# Antibody variants against a Shewanella tetratricopeptide repeat protein

The target was a tetratricopeptide repeat protein from Shewanella.

Target sequence: MNMIKSFVNTAHLYRLGHEAEASVALRQCIDEMEKNYPEVIKRPTFGQIISPMLQAQERQDWLALADYLEYELPQLF

Starting Fv, with heavy and light chains each numbered sequentially: VH: EVQLVESGGGLVQPGGSLRLSCAASGFLFLIYTMNWVRQAPGKGLEWVGEIKSEYKGYTTHYAESVKGRFTISRDDSKNSLYLQMNSLKTEDTAVYYCARNQGDFFPIPGSGLGMDPWGQGTTVTVSS VL: DIVMTQTPLSLSVTPGQPASISCKSSQSLVKSNGITLLNWVLQKPGQSPQRLIYEATNRASGVPDRFSGSGSGTDFTLKISRVEAEDVGVYYCMQLYSLPTFGQGTKLEIK

Predicted starting complex, target first:
């Protein structure tokens, strides 16, 4: 429930050009998922979304990253 | 809890082979670079090699002392890291640790978080 | 290869007294984003290594505040303000600027 809000808020930070703040928020999202959602993160479908999302981060494609956070990740929750 | 547990150590003759395993739990294993680090008896820590995550192409790097003889692999579906050691030498005798590179994924801030956690280690003895 | 040089290699300290360990790298460990890629690692007798300090100055979770890291560029220091018996072990600096390398270690003992 609260994870979807966190993903969307993080995506909005990326879209607003606040990439440093957004990256901190993204790390917090991952930490929360590791702590409280072990059942979700173990699914193959999670890995199929998280890997290309993190590829987008590595190449600094902030809008693609925001799309994963806003439209793809929430579907698993 | 975040945990790494190595296994597979033992006694092997020079020229032999051995396969180590590292079982991970309590974190999203598939996004992290994983490392092997060893410690010969009475000596300091020596980095052995790494394997990067799937999103970084599973790229591997090795210390020169083991290149060509050791192979690191991972199975993300089993949360497991492996070290295949071939053509073993007496100087490979050590305790072998696996360690998660916590900072490799996250470039800002905390990208220098380093290795955490470390496993308990597994002992490899290469002796005639 | 980034060479990490620790001094001293051995240190014997009276309980309650301070200790200081130096680490020098063969090149700067500061990345373009300003982050210093230097860790301190402690290995207590009979135990696995554990992270102590990251990014040269930040204490890892659960590390007492008597431990502090300082330095930037190539010169780094780990200080223990008041050494306790539980602090015995071998302290390593480690760089993550490139493929990881460790210092030789500094063995801390109690007098």
């Amino acid at each position: 429930m609260n994870m979807i809000k966190s993903f969307v808020n993080t995506a909005h930070l990326y879209r607003l050009g606040h990439e440093a703040e957004a990256s901190v928020a993204l790390r917090q999202c991952i930490d929360e998922m590791e702590k409280n959602y072990p059942e979700v993160i173990k699914r193959p479908t999670f890995g199929q979304i998280i890997s290309p999302m993190l590829q987008a981060q590595e190449r600094q494609d902030w809008l693609a990253l925001a799309d994963y956070l806003e439209y793809e990740l929430p579907q698993l929750f | 809890e975040v945990q790494l547990v190595e296994s597979g150590g033992g006694l092997v003759q020079p020229g032999g082979s051995l396969r180590l395993s590292c079982a991970a739990s309590g974190f999203l294993f598939l996004i992290y670079t994983m490392n092997w680090v060893r410690q010969a008896p009475g000596k300091g820590l020596e980095w052995v090699g790494e394997i990067k995550s799937e999103y970084k192409g599973y790229t591997t790097h090795y210390a020169e002392s083991v290149k060509g003889r050791f192979t690191i692999s991972r199975d993300d579906s089993k949360n497991s890291l492996y070290l295949q050691m071939n053509s073993l030498k007496t100087e490979d005798t050590a305790v072998y640790y696996c360690a998660r590179n916590q900072g490799d994924f996250f470039p800002i801030p905390g990208s220098g978080l380093g290795m955490d956690p470390w496993g308990q280690g597994t002992t490899v003895t290469v002796s005639s | 290869d980034i060479v990490m040089t620790q001094t001293p290699l051995s240190l014997s300290v009276t309980p309650g007294q301070p200790a200081s360990i130096s680490c020098k790298s063969s090149q700067s460990l500061v990345k373009s984003n300003g982050i210093t890629l230097l860790n301190w690692v402690l290995q207590k007798p009979g135990q696995s290594p554990q992270r102590l300090i990251y990014e040269a100055t930040n204490r890892a979770s659960g590390v007492p505040d008597r431990f502090s890291g300082s330095g930037s560029g190539t010169d780094f220091t780990l200080k223990i303000s008041r050494v306790e018996a539980e602090d015995v072990g071998v302290y390593y600096c480690m760089q993550l600027y490139s493929l990881p390398t460790f210092g030789q270690g500094t063995k801390l003992e109690i007098k």

Every structure here was modeled, and every verdict on binding is a prediction from those models, not a measurement.

## CDR-H2 and CDR-H1 along target Ile50 to Glu58

The first mutant carried heavy Lys56→Gln, replacing a CDR-H2 lysine that lay against target Glu58. The swap was predicted to weaken binding, so the starting design remained the parent, meaning the best design so far. Gln56 made no lasting contact with the target, probably because a neutral amide lacks lysine's attraction to a carboxylate.

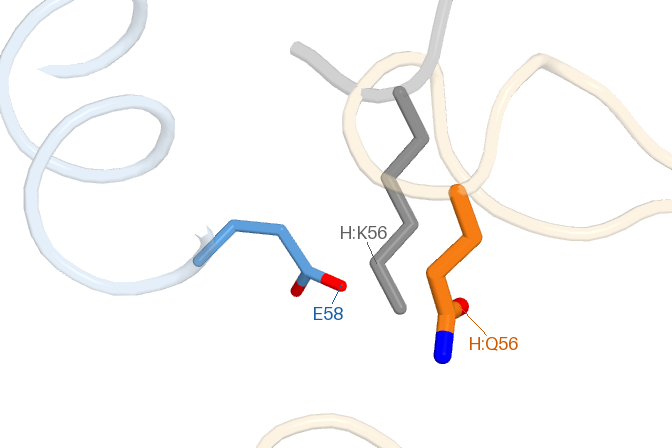
Heavy Lys56→Gln beside target Glu58, with the old side chain in gray, the new one in orange and the target in blue. Here and below, any dashes link polar atoms that lie close in one sampled model; the text follows the consensus of the predictions, so the two can differ.

In CDR-H1, heavy Leu30→Ile changed a residue that rested on target Ile50. This was predicted to destabilize the complex and was dropped. Ile30 still touched Ile50, but heavy Glu54 lost its hydrogen bond to target Ser51, and packing shifted in CDR-H3. Branching closer to the backbone may have nudged the loops out of position.

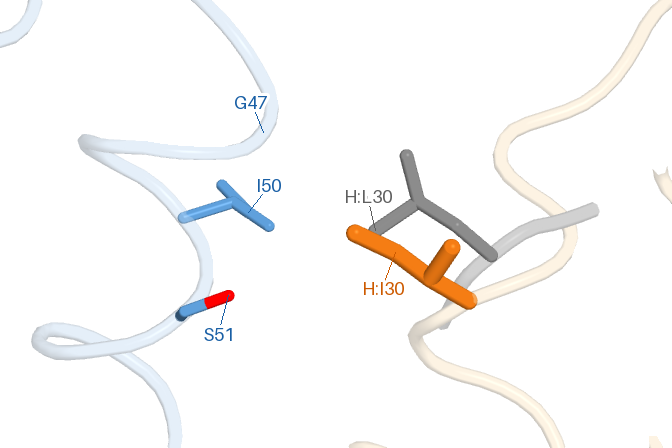
Heavy Leu30→Ile with target Gly47, Ile50 and Ser51.

## CDR-H3 against target Ser23 to Arg27

Heavy Phe106→Ile replaced a ring that contacted target Ser23, Val24 and Arg27. The swap was predicted to strengthen binding, and this mutant became the parent. Ile106 kept Ser23 and Arg27 while trading Val24 for Leu26. A compact aliphatic group may have settled more easily against that leucine, at least in this version of the loop.

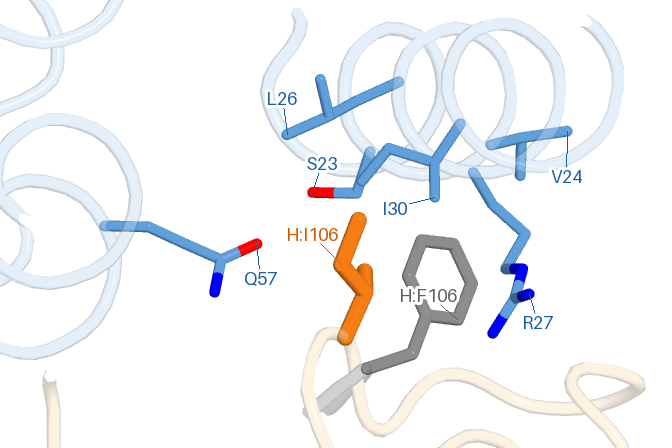
Heavy Phe106→Ile among target Ser23, Val24, Leu26 and Arg27.

Heavy Ile106→Pro then altered the same contact with target Ser23, Leu26 and Arg27. It was predicted to be damaging, so isoleucine stayed. Proline left all three partners and only grazed target Gln57, although heavy Phe105 gained a backbone hydrogen bond to Arg27. Proline's short, closed ring probably lacked the reach and also constrained the loop.

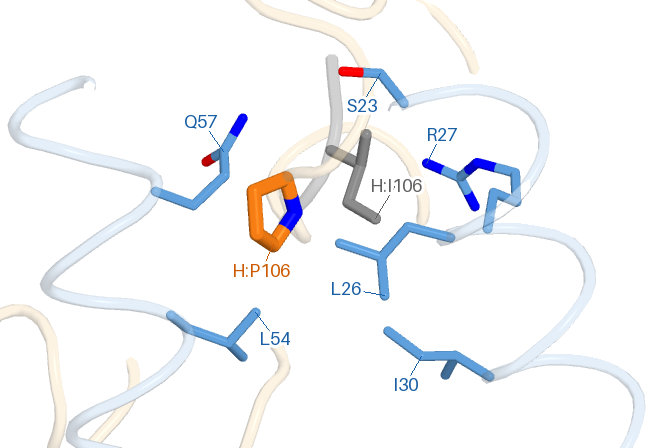
Heavy Ile106→Pro with target Ser23, Leu26, Arg27 and Gln57.

## Around target Glu58 and Glu34

Heavy Lys56→Asp reversed the charge of a residue that, in this parent, both touched target Glu58 and formed a salt bridge with it. Binding was predicted to weaken sharply, and the swap was discarded. The mutant could not be placed reliably on the target, so its contacts are unknown. Repulsion between carboxylates is a reasonable inference, and would explain why aspartate fared worse than neutral glutamine had.

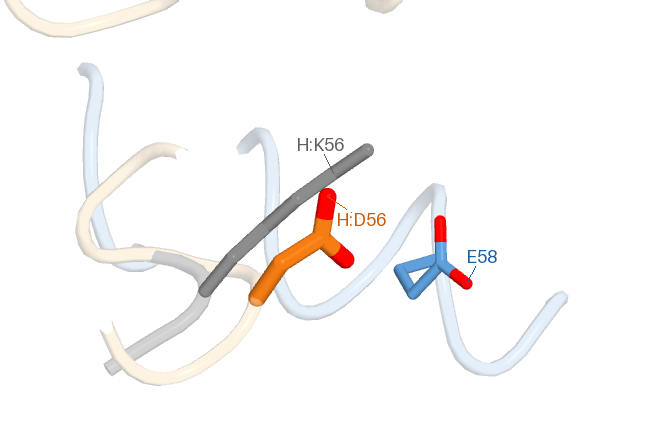
Heavy Lys56→Asp and target Glu58.

Heavy Phe27→Lys changed a CDR-H1 residue that only brushed target Glu34. The complex was predicted to be strongly destabilized, leaving the parent in place. Lys27 made only glancing contact with target Glu34 and Ile41. Heavy Arg100 gained a salt bridge to Glu34, while heavy Tyr32 stopped packing against it. An aromatic residue here often supports the fold of CDR-H1, so the cost may have arisen within the antibody.

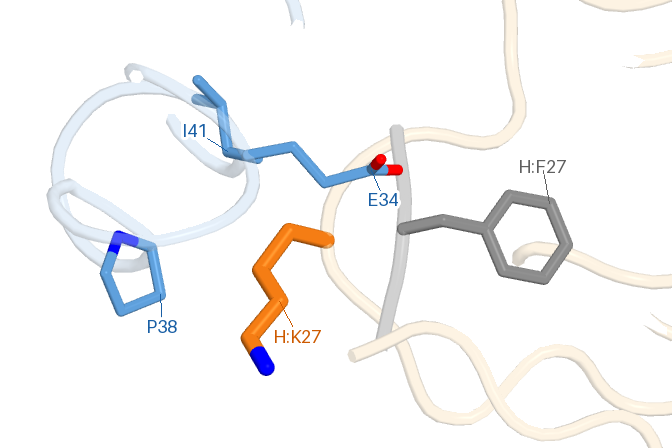
Heavy Phe27→Lys near target Glu34, Pro38 and Ile41.

## CDR-H3 around target Arg27

Heavy Ser111→Tyr replaced a serine with no consistent partner on the target. The swap was predicted to be advantageous and was carried forward. Tyr111 lay against target Arg27. Aromatic rings pair well with arginine's flat, charged end and its aliphatic stem, so tyrosine likely supplied a surface that serine could not.

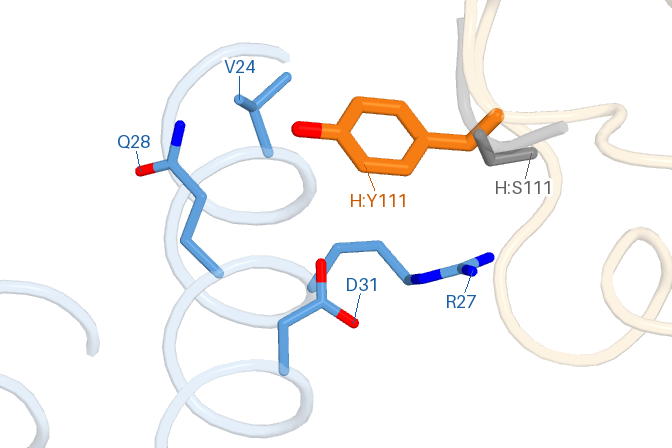
Heavy Ser111→Tyr with target Val24, Arg27, Gln28 and Asp31.

Heavy Ile106→Phe restored the starting residue where isoleucine now touched target Leu26 and Arg27. Predicted binding was essentially unchanged, and the parent kept Ile106. The ring contacted both residues, along with target Ser23 and Gln57. Isoleucine's earlier advantage therefore seemed to depend on context: with heavy Tyr111 present, either hydrophobic side chain served.

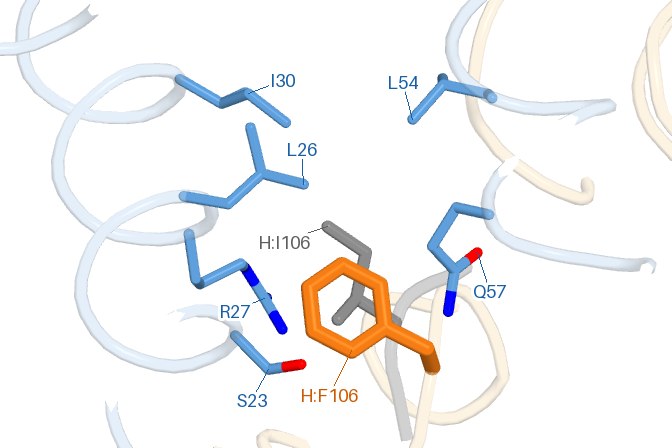
Heavy Ile106→Phe among target Ser23, Leu26, Arg27 and Gln57.

Heavy Tyr111→His exchanged the ring lying on target Arg27 for a smaller one. This was predicted to weaken binding and was not kept. His111 still touched Arg27 and even added a backbone hydrogen bond to it. The more polar imidazole was probably a poorer partner for a cation than tyrosine's broad, electron-rich face.

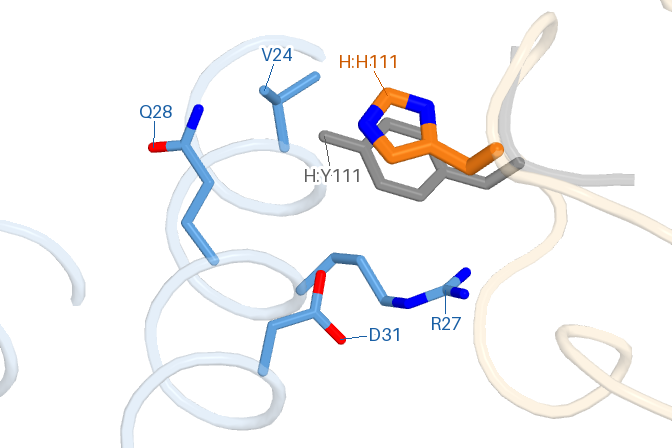
Heavy Tyr111→His with target Val24, Arg27, Gln28 and Asp31.

Heavy Phe105→Leu removed a ring that sat against target Arg27 and Ile30. Predicted to stabilize the complex, the swap joined Ile106 and Tyr111 in the parent. Leu105 gave up Ile30 but stayed on Arg27 and formed a backbone hydrogen bond with it. Heavy Gln102 also gained a hydrogen bond to Arg27, and heavy Ile106 traded that arginine for target Leu54. The smaller side chain may have let the loop close more snugly around Arg27.

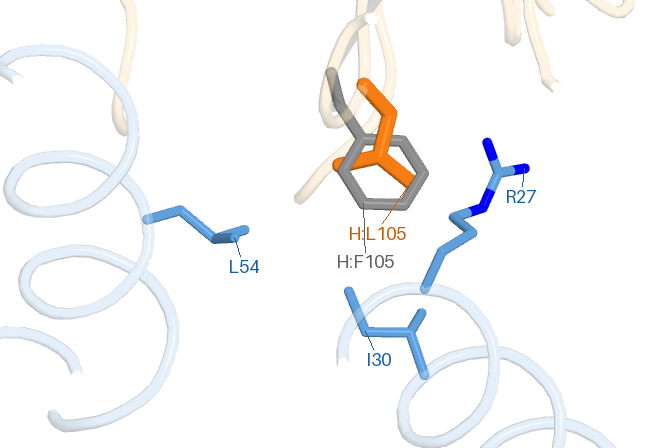
Heavy Phe105→Leu beside target Arg27, Ile30 and Leu54.

Heavy Tyr111→Ser put serine back where the ring covered target Arg27. The reversal was predicted to be damaging, so tyrosine stayed. Ser111 found no steady partner, and despite some new CDR-H3 contacts, heavy Ile31 lost target Ile30 and heavy Glu54 lost its bond to target Ser51. Together with the histidine mutant, this suggested that the tyrosine ring itself mattered.

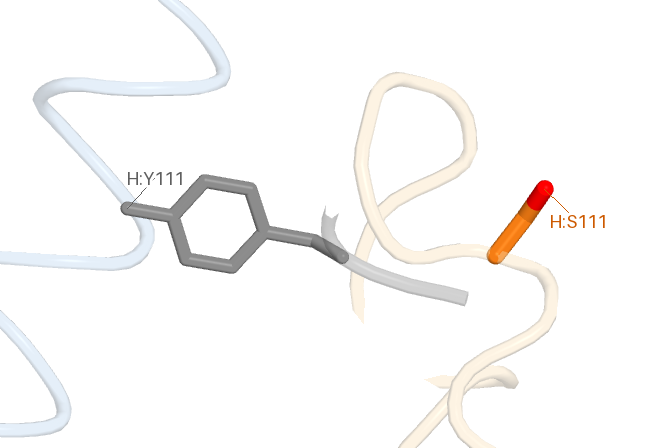
Heavy Tyr111→Ser, with the old binder overlaid on the new pose and no target residue near enough to draw.

## CDR-H1 and CDR-H3 along target Arg27 to Glu34

Heavy Arg100→Tyr changed a residue at the base of CDR-H3 that only skimmed target Glu34. It was predicted to weaken binding severely and was set aside. Tyr100 had no stable target contact, and heavy Ile106 shifted from target Leu54 and Gln57 toward Arg27. The heavy-chain arginine may have braced the loop or offered a helpful positive charge near Glu34.

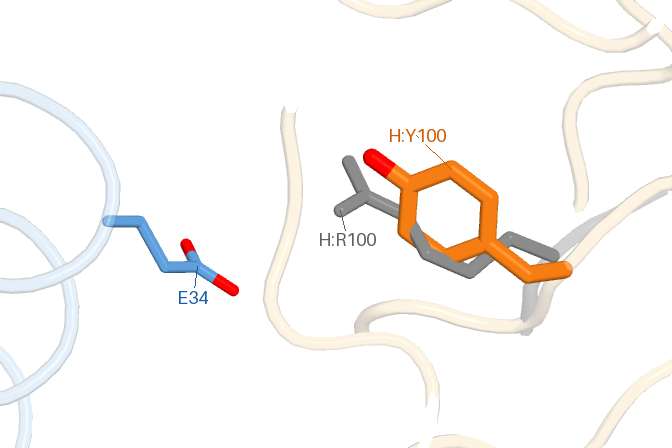
Heavy Arg100→Tyr and target Glu34.

Heavy Leu28→Ala shortened a residue that touched target Glu34, Ile41 and Phe46 and made a backbone hydrogen bond to Glu34. The swap was predicted to be tolerated, with no clear gain, and the parent retained leucine. Ala28 preserved all those contacts, while heavy Leu30 also reached Phe46. The backbone bond and a close approach may have mattered more than side-chain bulk.

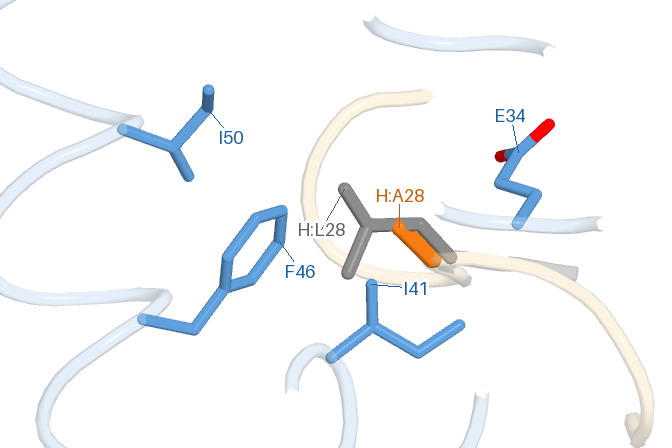
Heavy Leu28→Ala with target Glu34, Ile41, Phe46 and Ile50.

Heavy Gln102→Glu put a charge on a residue hydrogen-bonded to target Arg27. The predicted effect was neutral, so glutamine remained. Glu102 formed a salt bridge and a backbone hydrogen bond with Arg27, while nearby hydrophobic contacts were reshuffled. The cost of stripping water from a carboxylate may have canceled the benefit of pairing the charges.

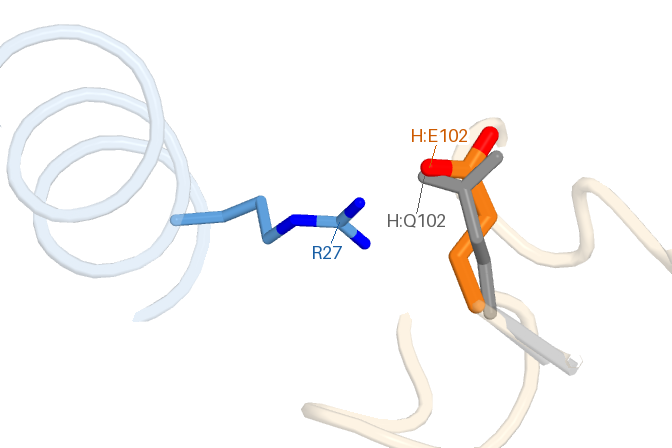
Heavy Gln102→Glu beside target Arg27.

Heavy Tyr32→Arg replaced a ring that leaned on target Glu34 and hydrogen-bonded to it. This was predicted to be highly damaging, and the parent stood. Arg32 made a salt bridge with Glu34 but also came close to target Arg27, which lost its hydrogen bond to heavy Gln102. Repulsion between the arginines and loss of the ring probably outweighed the new pairing.

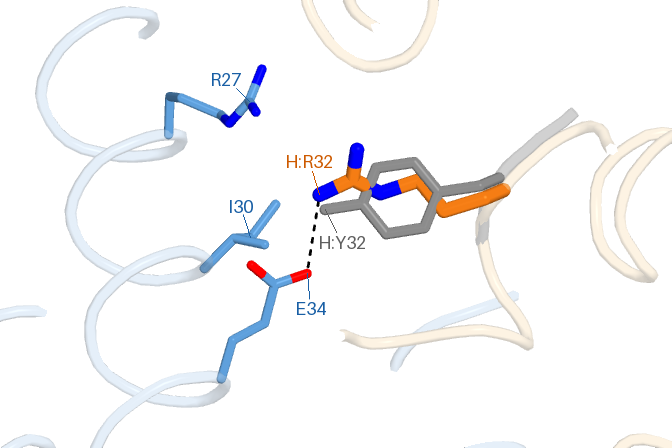
Heavy Tyr32→Arg with target Arg27, Ile30 and Glu34.

Heavy Leu105→Trp enlarged a residue that held target Arg27 through packing and a backbone hydrogen bond. The swap was predicted to destabilize the complex, so leucine stayed. Trp105 spread across target Leu26, Arg27, Ile30 and Leu54 and made a backbone hydrogen bond to Gln57. However, Arg27 lost its bonds to heavy positions 102 and 105, suggesting that the bulky ring disrupted the fit around it.

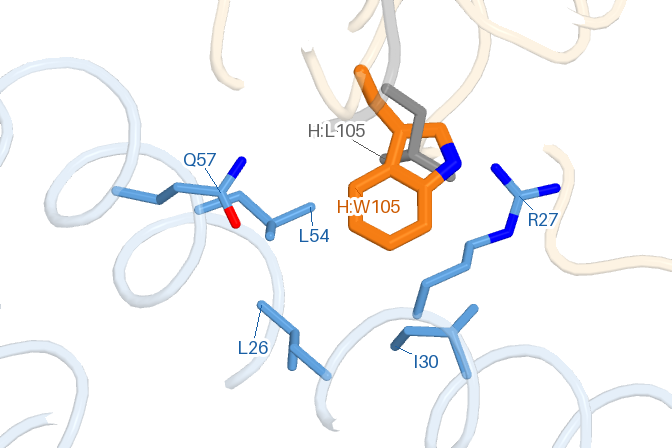
Heavy Leu105→Trp among target Leu26, Arg27, Ile30, Leu54 and Gln57.

## CDR-H1 beside target Ile41

Heavy Leu28→Val changed the leucine that met target Glu34, Ile41 and Phe46. Binding was predicted to weaken greatly, and the mutant was dropped. Val28 kept those partners and the backbone hydrogen bond, so its own contacts did not explain the result. Since alanine was tolerated, lost bulk was an unlikely cause. Valine's branching next to the backbone may instead have strained the loop.

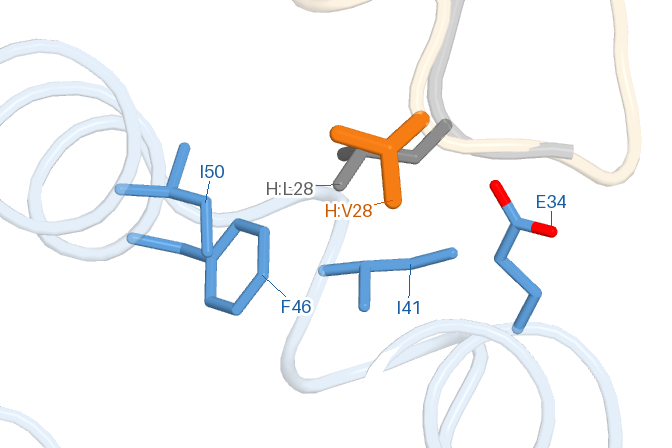
Heavy Leu28→Val with target Glu34, Ile41, Phe46 and Ile50.

Heavy Gly26→Ile added a side chain where glycine scarcely reached target Glu34. It was predicted to destabilize the complex badly, and glycine was retained. Ile26 only grazed target Ile41. Some contacts formed elsewhere, but heavy Ile108 lost target Ser23 and Val24, and heavy Tyr111 lost Arg27. Glycine may have allowed a backbone turn that isoleucine could not adopt, with effects across the interface.

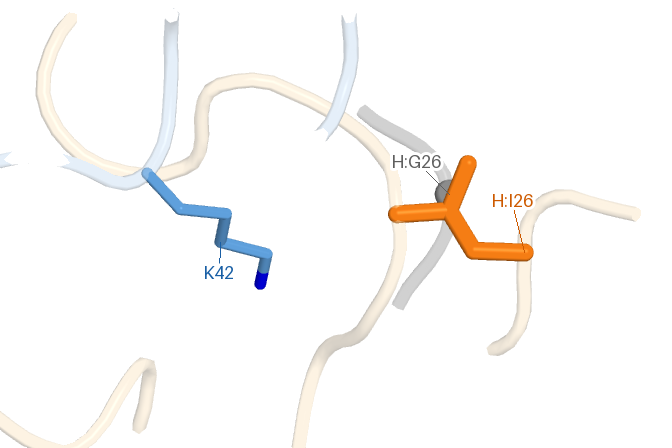
Heavy Gly26→Ile near target Lys42.

## The whole interface

The top-ranked design combined heavy Phe105→Leu, Phe106→Ile and Ser111→Tyr. It was predicted to bind far more strongly than the start, and its interface was modeled with confidence.

Final sequence: VH: EVQLVESGGGLVQPGGSLRLSCAASGFLFLIYTMNWVRQAPGKGLEWVGEIKSEYKGYTTHYAESVKGRFTISRDDSKNSLYLQMNSLKTEDTAVYYCARNQGDLIPIPGYGLGMDPWGQGTTVTVSS VL: DIVMTQTPLSLSVTPGQPASISCKSSQSLVKSNGITLLNWVLQKPGQSPQRLIYEATNRASGVPDRFSGSGSGTDFTLKISRVEAEDVGVYYCMQLYSLPTFGQGTKLEIK

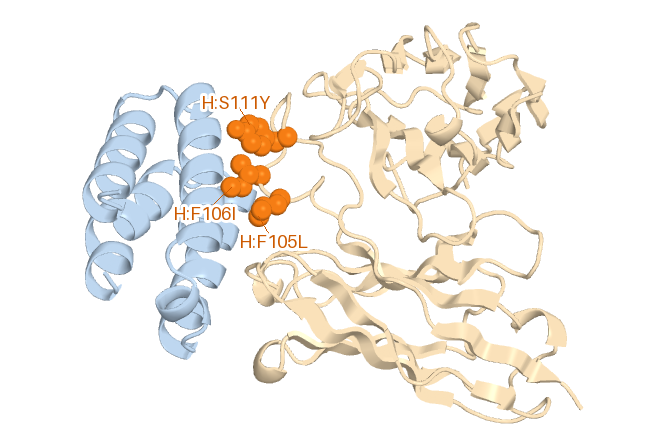
The final complex, with the target in pale blue, the binder in pale orange and the side chains that differ from the start as orange spheres.

The modeled interface ran through the heavy chain, and no light-chain swap was tested. Above all, the predictions favored a CDR-H3 fitted around target Arg27: tyrosine at heavy 111, leucine over a large ring at 105, and glutamine or glutamate at 102. Heavy 106 suited isoleucine or phenylalanine against target Leu26, while heavy Ile108 covered target Ser23 and Val24.

At target Glu34, the predictions favored heavy Tyr32 and a backbone hydrogen bond from leucine or alanine at heavy 28. At target Glu58, they favored the positive charge of heavy Lys56. Heavy Ile31 and Tyr55 covered the patch around target Leu54, and heavy Glu54 bonded to target Ser51, though none of these was varied.

The swaps to avoid, by these predictions, were beta-branched residues at heavy 28 or 30, proline at 106, arginine at 32, and a neutral or acidic residue at 56. The models also favored keeping heavy Gly26, Phe27 and Arg100, which hardly touched the target but may have held the loops in shape.